The target is a bacterial (S)-ureidoglycine aminohydrolase cupin domain-containing protein.

Target sequence: MPSMYHQPPTAVTGPLEPRGQREGADSGDPQIAWTAFDSSDDVKVGVWEAAAGGWPIVNRENTETCYIISGRATITDDETGEKNEISAGHVVTFPKGWSGRWDVTETIRKVYCIAVPATDG

Starting nanobody, numbered sequentially: EVQLVESGGGLVQAGGSLRLSCAASGFTFDDGSMYWYRQAPGKQRVVVASITFSGRTYYSNSVKGRFTISRDNAKNTVYLQMNSLKPEDTAVYYCARDDMDDDDIVRHWGQGTQVTVSS

Every structure and binding outcome here is a computed prediction; none has been measured.

## Trial 1: Tyr35 and three CDR3 charges

The starting nanobody, our first reference, gets phenylalanine in place of Tyr35, isoleucine in place of both Asp98 and Asp102, and glycine in place of Arg107. Tyr35 hydrogen-bonds to target Lys44, Asp98 salt-bridges to it, and Arg107 puts a like charge nearby. Asp102 lies against target Arg22, near Glu23.

The variant is far less likely to bind, by the model. It has no reliable pose, perhaps because losing two partners for Lys44 outweighs any relief from repulsion.

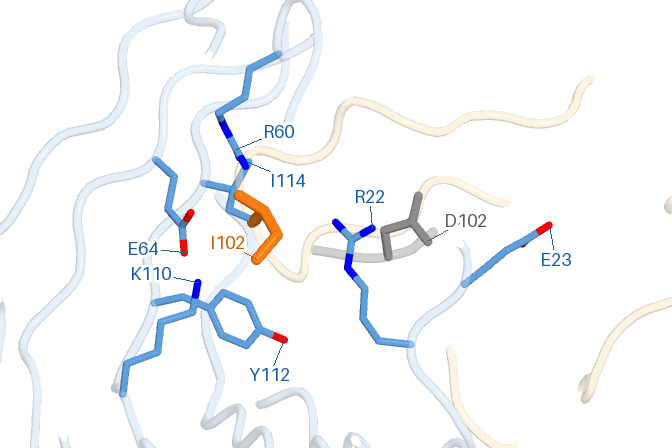
Isoleucine (orange) in place of Asp102 (gray), overlaid on the reference pose, with target residues including Arg22 and Glu23 in blue. Each close-up shows one of several predicted models, with close polar atoms joined by dashes; a bond that most other predictions lack is treated as absent in the text.

## Trial 2: Position 58

Arginine goes in place of Tyr58, a CDR2 residue that only grazes target Asp41.

This design is predicted to bind more tightly and becomes the reference. Arg58 forms a salt bridge with Asp41, the likely source of the gain.

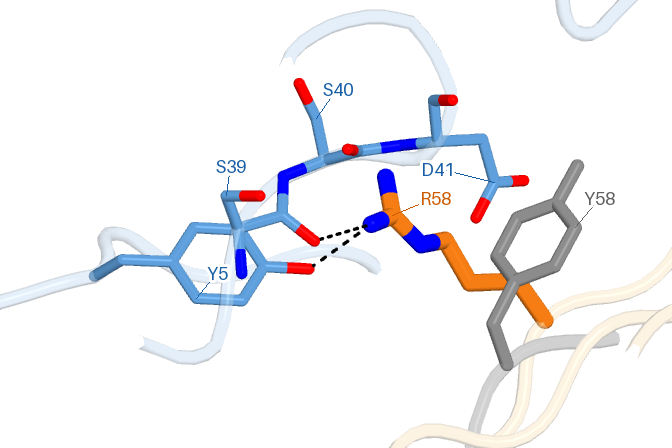
Arginine in place of Tyr58, with target Tyr5 and Asp41.

## Trial 3: Four charged residues

The binder takes serine in place of both Arg58 and Asp102, arginine in place of Asp98, and tyrosine in place of Arg107. In that order, the originals contact target Asp41, Arg22 and Trp48, Lys44, and the Pro117 backbone.

It comes out far behind in the prediction, with no dependable pose. Removing two salt bridges while adding positive charge near Lys44 is a plausible cause.

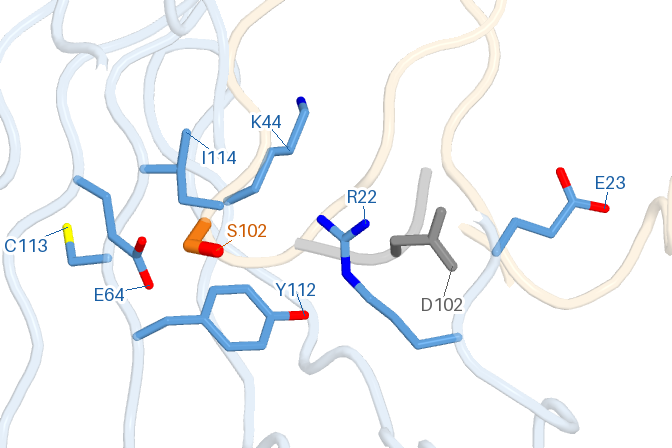
Serine in place of Asp102, overlaid on the reference pose, with target Arg22 and Glu23.

## Trial 4: One mutation per loop

Here we have glutamine in place of Ser33, lysine in place of Arg58, and tyrosine in place of Asp102. Ser33 has no lasting contact, Arg58 pairs with target Asp41, and Asp102 touches target Arg22 and, through its backbone, Trp48.

The trio is predicted to be helpful, and all three enter the reference. Lys58 keeps the salt bridge, and Gln33 adds a hydrogen bond to Asp41. Tyr102 spreads over target Arg22, Glu23, Ile32 and Trp34 and hydrogen-bonds to the Gln21 backbone. The broad ring and the extra bonds may both contribute.

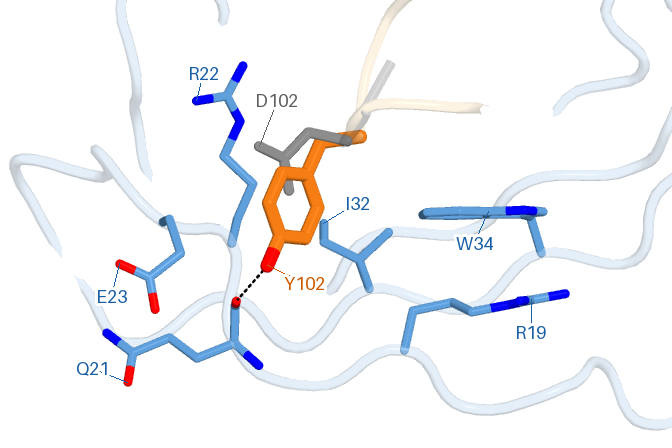
Tyrosine in place of Asp102, with target Gln21, Arg22, Glu23, Ile32 and Trp34.

## Trial 5: Position 105

Threonine goes in place of Ile105, a CDR3 residue that nestles against target Lys44, Ile114 and Val116 while its backbone bonds to Asn62.

This single mutation is predicted to be very harmful, leaving no trustworthy pose. A smaller, polar side chain probably covers this largely hydrophobic patch poorly.

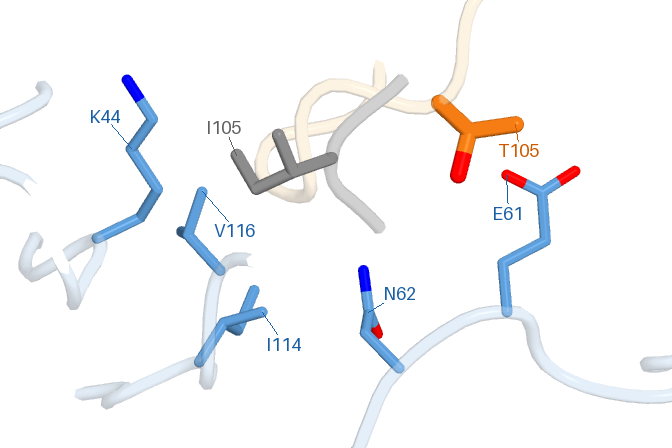
Threonine in place of Ile105, with target Lys44, Ile114 and Val116.

## Trial 6: Positions 58, 100 and 106

The mutations are arginine in place of both Lys58 and Met100, and threonine in place of Val106. Lys58 pairs with target Asp41, Met100 rests on target Trp34, Tyr112 and Ile114, and Val106 has no steady partner.

By the model, binding becomes much less likely, and no clear pose emerges. Arg58 was accepted earlier, so suspicion falls on the CDR3 changes, especially a charge brought onto a hydrophobic surface.

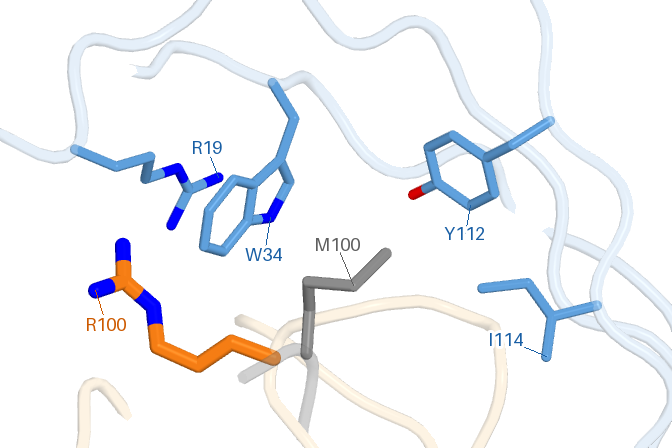
Arginine in place of Met100, overlaid on the reference pose, with target Trp34, Tyr112 and Ile114.

## Trial 7: CDR2 and Asp103

The binder gets histidine in place of Thr52, threonine in place of Arg56, and valine in place of Asp103. The first two originals bond to target Asp38, while Asp103 salt-bridges to target Arg22 and hydrogen-bonds to Trp55.

The variant falls far behind in the prediction and cannot be placed reliably. Disrupting polar bonds at two separate sites may be responsible.

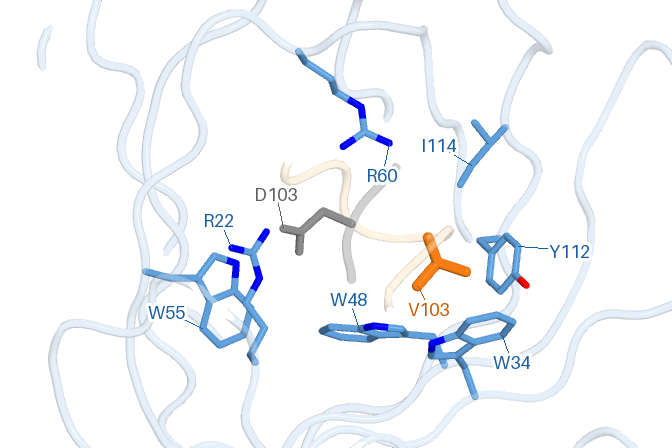
Valine in place of Asp103, with target Arg22, Trp55 and Arg60.

## Trial 8: An acid at 56

Glutamate goes in place of Arg56, which leans on target Tyr5 and salt-bridges to Asp38.

Predicted binding is much weaker. Glu56 sits close to Asp38, and the two acids probably repel. Farther away, binder Phe29 and Tyr102 lose packing despite some new contacts in CDR3.

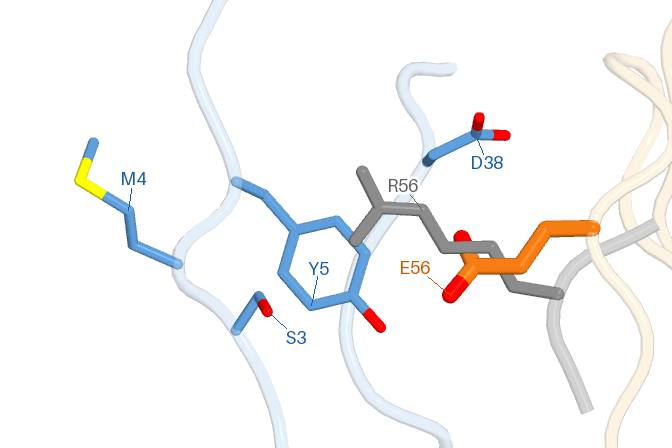
Glutamate in place of Arg56, with target Tyr5 and Asp38.

## Trial 9: Three rings and a valine

This trial puts tyrosine in place of both Phe29 and Asp104, phenylalanine in place of Met100, and valine in place of Asp103. Phe29 touches target Arg19, and Met100 the target's Trp34 patch. Asp103 and Asp104 pair with target Arg22 and Arg60, respectively.

The set is predicted to be very harmful. There is no convincing pose to inspect, but leaving both target arginines without their acids is a likely cost.

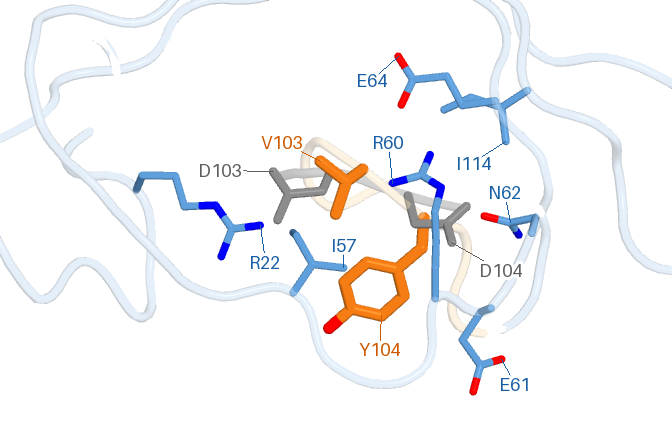
Valine in place of Asp103 and tyrosine in place of Asp104, with target Arg22, Arg60 and Asn62.

## Trial 10: Positions 33, 50 and 100

Isoleucine goes in place of Gln33, methionine in place of Ser50, and glycine in place of Met100. Gln33 and Ser50 hydrogen-bond to target Asp41, and Met100 covers target Trp34, Tyr112 and Ile114.

The model finds this design far less likely to bind and settles on no pose. Nonpolar side chains cannot replace those bonds, and glycine presumably leaves the patch bare.

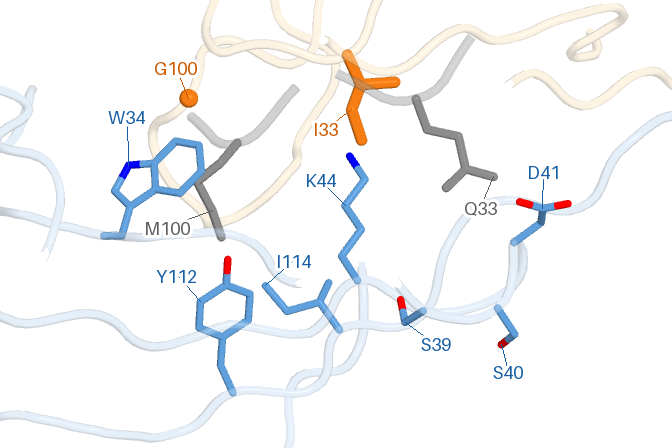
Glycine in place of Met100 and isoleucine in place of Gln33, with target Trp34, Asp41 and Tyr112.

## Trial 11: Positions 33, 53 and 100

The binder takes aspartate in place of Gln33, leucine in place of Phe53, and glutamine in place of Met100. Gln33 bonds to target Asp41, Phe53 has no regular contact, and Met100 lies on the target's Trp34 patch.

It is predicted to bind far more weakly. The pose shifts, Asp33 and Leu53 find no steady partners, and Gln100 only brushes the target. The lost packing and hydrogen bond could both matter.

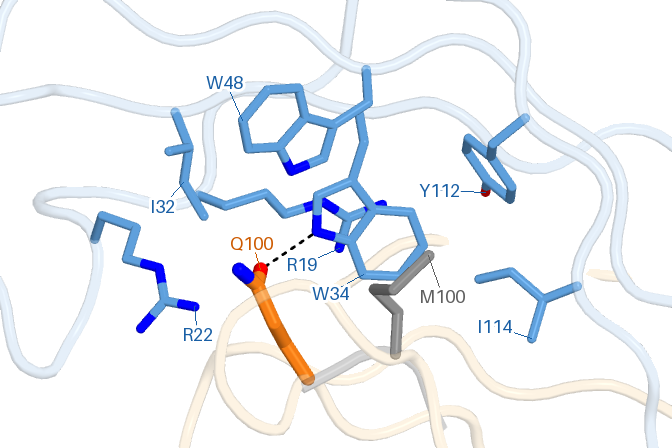
Glutamine in place of Met100, with target Arg19, Ile32 and Trp34.

## Trial 12: Positions 35, 56 and 104

Next come histidine in place of Tyr35, methionine in place of Arg56, and leucine in place of Asp104. The originals bond to target Lys44, Asp38 and the Arg60–Asn62 stretch, respectively.

The design comes out far behind in the prediction. His35 hardly reaches the target, while Met56 and Leu104 merely rest against Asp38 and Arg60. Packing seems a poor substitute for this set of polar bonds.

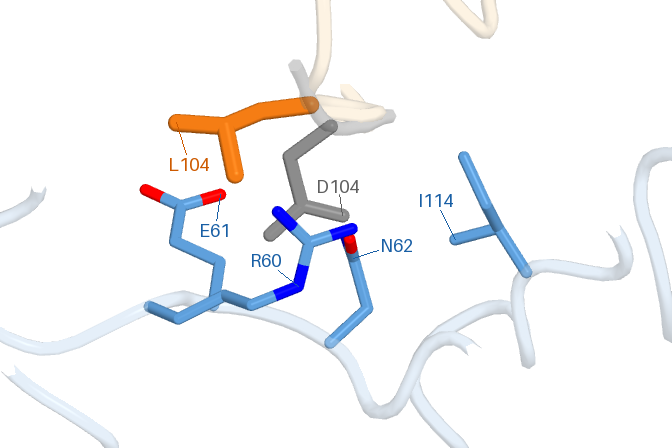
Leucine in place of Asp104, with target Arg60, Glu61 and Asn62.

## Trial 13: Across all three loops

Tyrosine goes in place of both Phe29 and Asp98, histidine in place of Thr52, and leucine in place of Lys58. These positions meet target Arg19, Lys44, Asp38 and Asp41, respectively.

Modelled binding is much weaker. Tyr29 still touches Arg19, but His52 scarcely meets Asp38, and Leu58 and Tyr98 trade salt bridges for packing. Those losses apparently outweigh a new bridge from binder Arg107 to target Asp120.

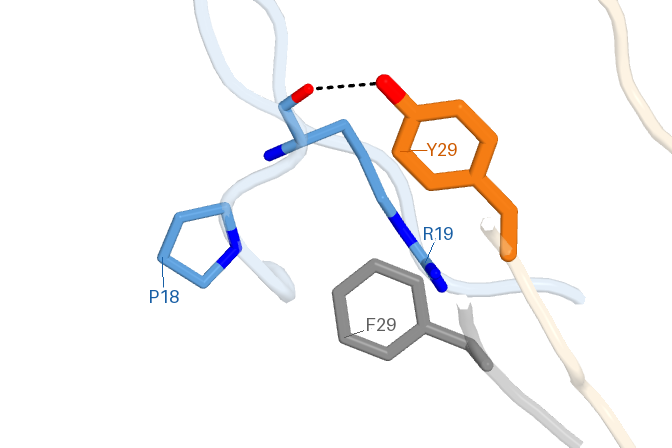
Tyrosine in place of Phe29, with target Pro18 and Arg19.

## Trial 14: A ring at 56

Phenylalanine goes in place of Arg56, the partner of target Tyr5 and Asp38.

The mutation is predicted to be harmless but no real gain, so the reference keeps arginine. Phe56 still lies against Tyr5 without the salt bridge. That bridge therefore looks dispensable, suggesting that glutamate's problem in trial 8 is repulsion or lost packing.

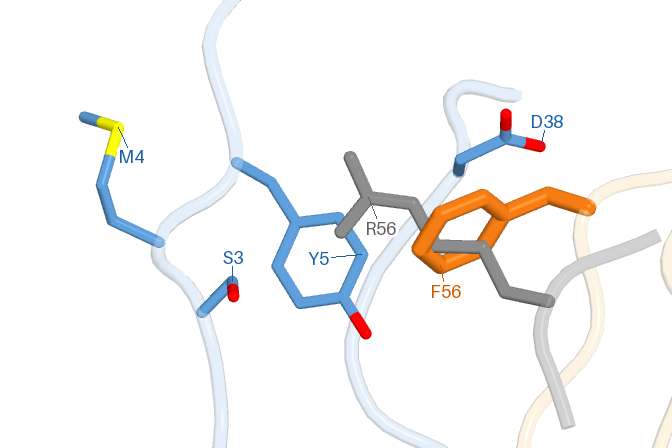
Phenylalanine in place of Arg56, with target Tyr5 and Asp38.

## Trial 15: Positions 29, 100 and 104

The binder gets tyrosine in place of both Phe29 and Asp104, and arginine in place of Met100. On the target, the originals contact Arg19, the Arg60–Asn62 stretch and the Trp34 patch, respectively.

The combination is predicted to be very harmful. Tyr29 gains contact with target Trp34 and Arg100 hydrogen-bonds to target Tyr112, but Tyr104 loses the aspartate's salt bridge and hydrogen bonds, probably the main cost.

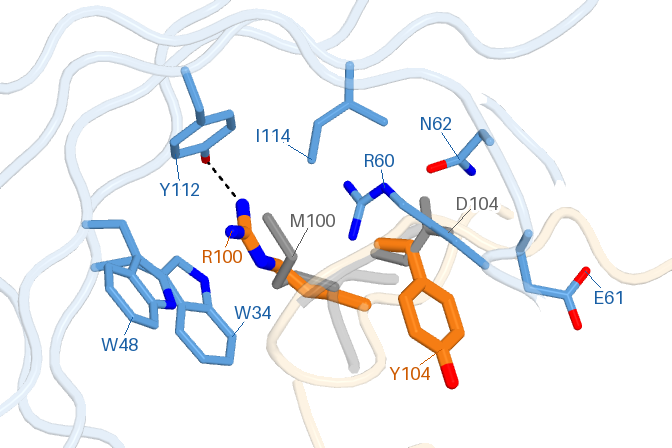
Tyrosine in place of Asp104 and arginine in place of Met100, with target Trp34, Arg60 and Tyr112.

## Trial 16: Two tyrosines, two reversions

Tyrosine again goes in place of Phe29 and Asp104, partners of target Arg19 and Arg60. With them come serine in place of Gln33, which bonds to target Asp41, and aspartate in place of Tyr102, which covers target Arg22, Glu23, Ile32 and Trp34.

The variant is predicted to bind far more weakly. Ser33 bonds to target Lys44, and Asp102 pairs with Arg22 but sits near the like-charged Glu23. Losing both the ring at 102 and the Asp104 network likely hurts.

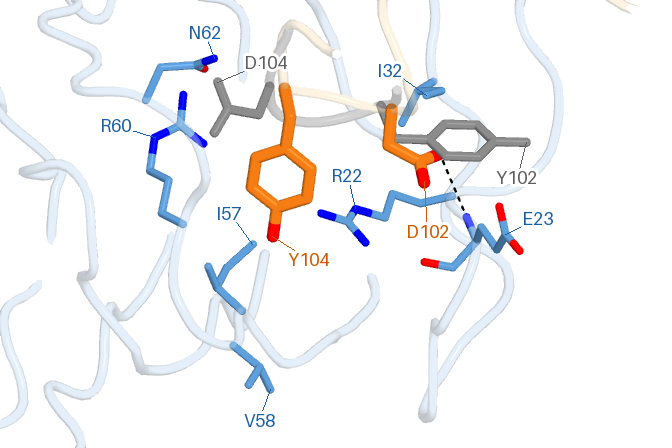
Aspartate in place of Tyr102 and tyrosine in place of Asp104, with target Arg22, Glu23 and Arg60.

## Trial 17: Larger side chains

This trial puts glutamine in place of Asp31, tryptophan in place of Tyr35, and tyrosine in place of both Ser54 and Ile105. The first three originals bond to target Arg19, Lys44 and Asp38, respectively, and Ile105 sits on target Ile114 and Val116.

It lands far behind in the prediction. All three bonds disappear, and Tyr105 gains a hydrogen bond to target Tyr112 but leaves Val116. The added bulk apparently cannot repay those losses.

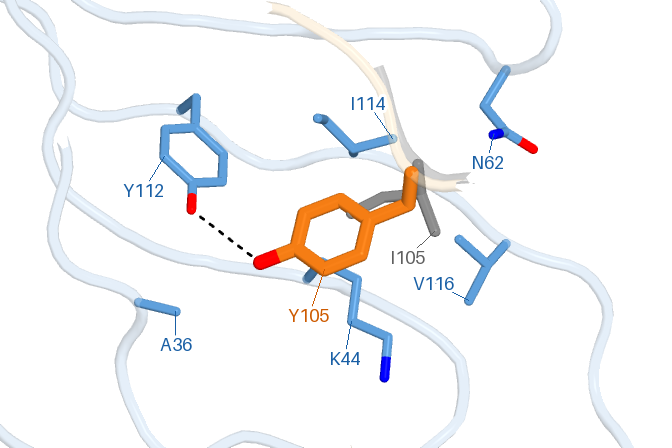
Tyrosine in place of Ile105, with target Lys44, Tyr112, Ile114 and Val116.

## Trial 18: Positions 29, 58, 100 and 106

Tyrosine goes in place of Phe29, arginine in place of both Lys58 and Met100, and threonine in place of Val106. The first three originals touch target Arg19, Asp41 and the Trp34 patch, respectively; Val106 has no steady contact.

This design comes out ahead in the prediction and becomes the reference. Tyr29 and Arg100 both lie against Trp34, and Arg100 hydrogen-bonds to target Tyr112 despite the target's nearby Lys110. Arg58 keeps the salt bridge and Thr106 meets target Glu61, while Tyr102 leaves target Ile32 and Trp34.

Only Tyr29 separates this variant from trial 6, so it makes the difference here, perhaps by helping Arg100 settle beside Trp34. Trial 15 has the same pair, which again points to its loss of Asp104 as the problem.

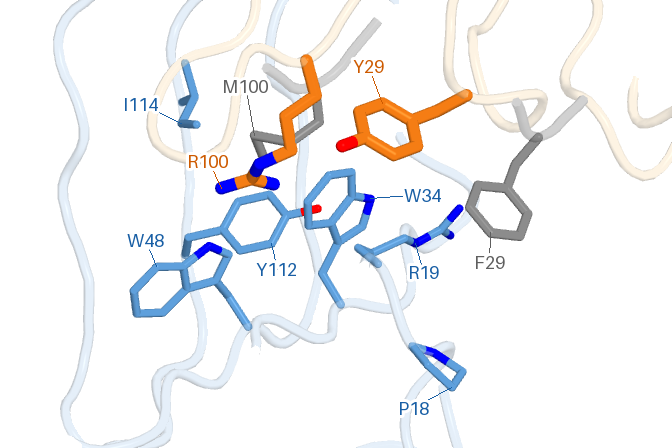
Arginine in place of Met100 and tyrosine in place of Phe29, with target Arg19, Trp34 and Tyr112.

## What this target wants

The best design comes from trial 18 and is predicted to bind far more tightly than the start. It carries Tyr29, Gln33, Arg58, Arg100, Tyr102 and Thr106.

Final sequence: EVQLVESGGGLVQAGGSLRLSCAASGFTYDDGQMYWYRQAPGKQRVVVASITFSGRTRYSNSVKGRFTISRDNAKNTVYLQMNSLKPEDTAVYYCARDDRDYDDITRHWGQGTQVTVSS

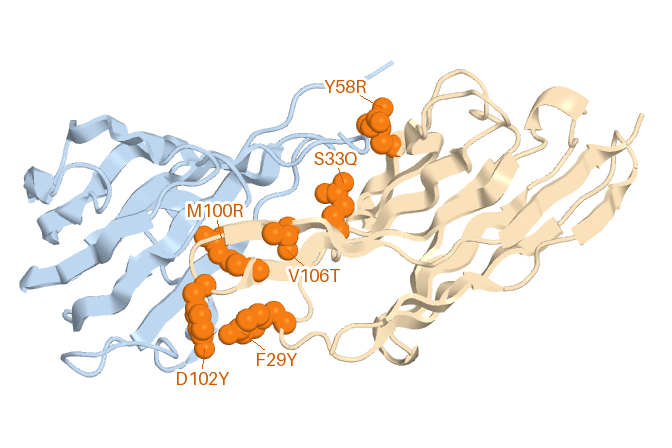
The final complex, with the target pale blue, the binder pale orange and side chains that differ from the start as orange spheres.

The clearest predictions favor hydrophobic isoleucine at binder position 105, against target Ile114 and Val116, and a positive charge at 58, facing target Asp41. Position 56 accepts arginine or phenylalanine against target Tyr5. Position 100 suits a long side chain across target Trp34 and Tyr112: methionine, or arginine when accompanied by binder Tyr29.

With less certainty, because the mutations come in groups, the predictions favor aspartates at 31, 98, 103 and 104, facing target Arg19, Lys44, Arg22 and Arg60, respectively. They also favor tyrosine at 102 and hydrogen-bonding side chains at 33, 35, 50, 52 and 54, around target Asp38, Asp41 and Lys44. They disfavor an acid at 56, a small polar residue at 105, and trading the CDR3 salt bridges for hydrophobic bulk.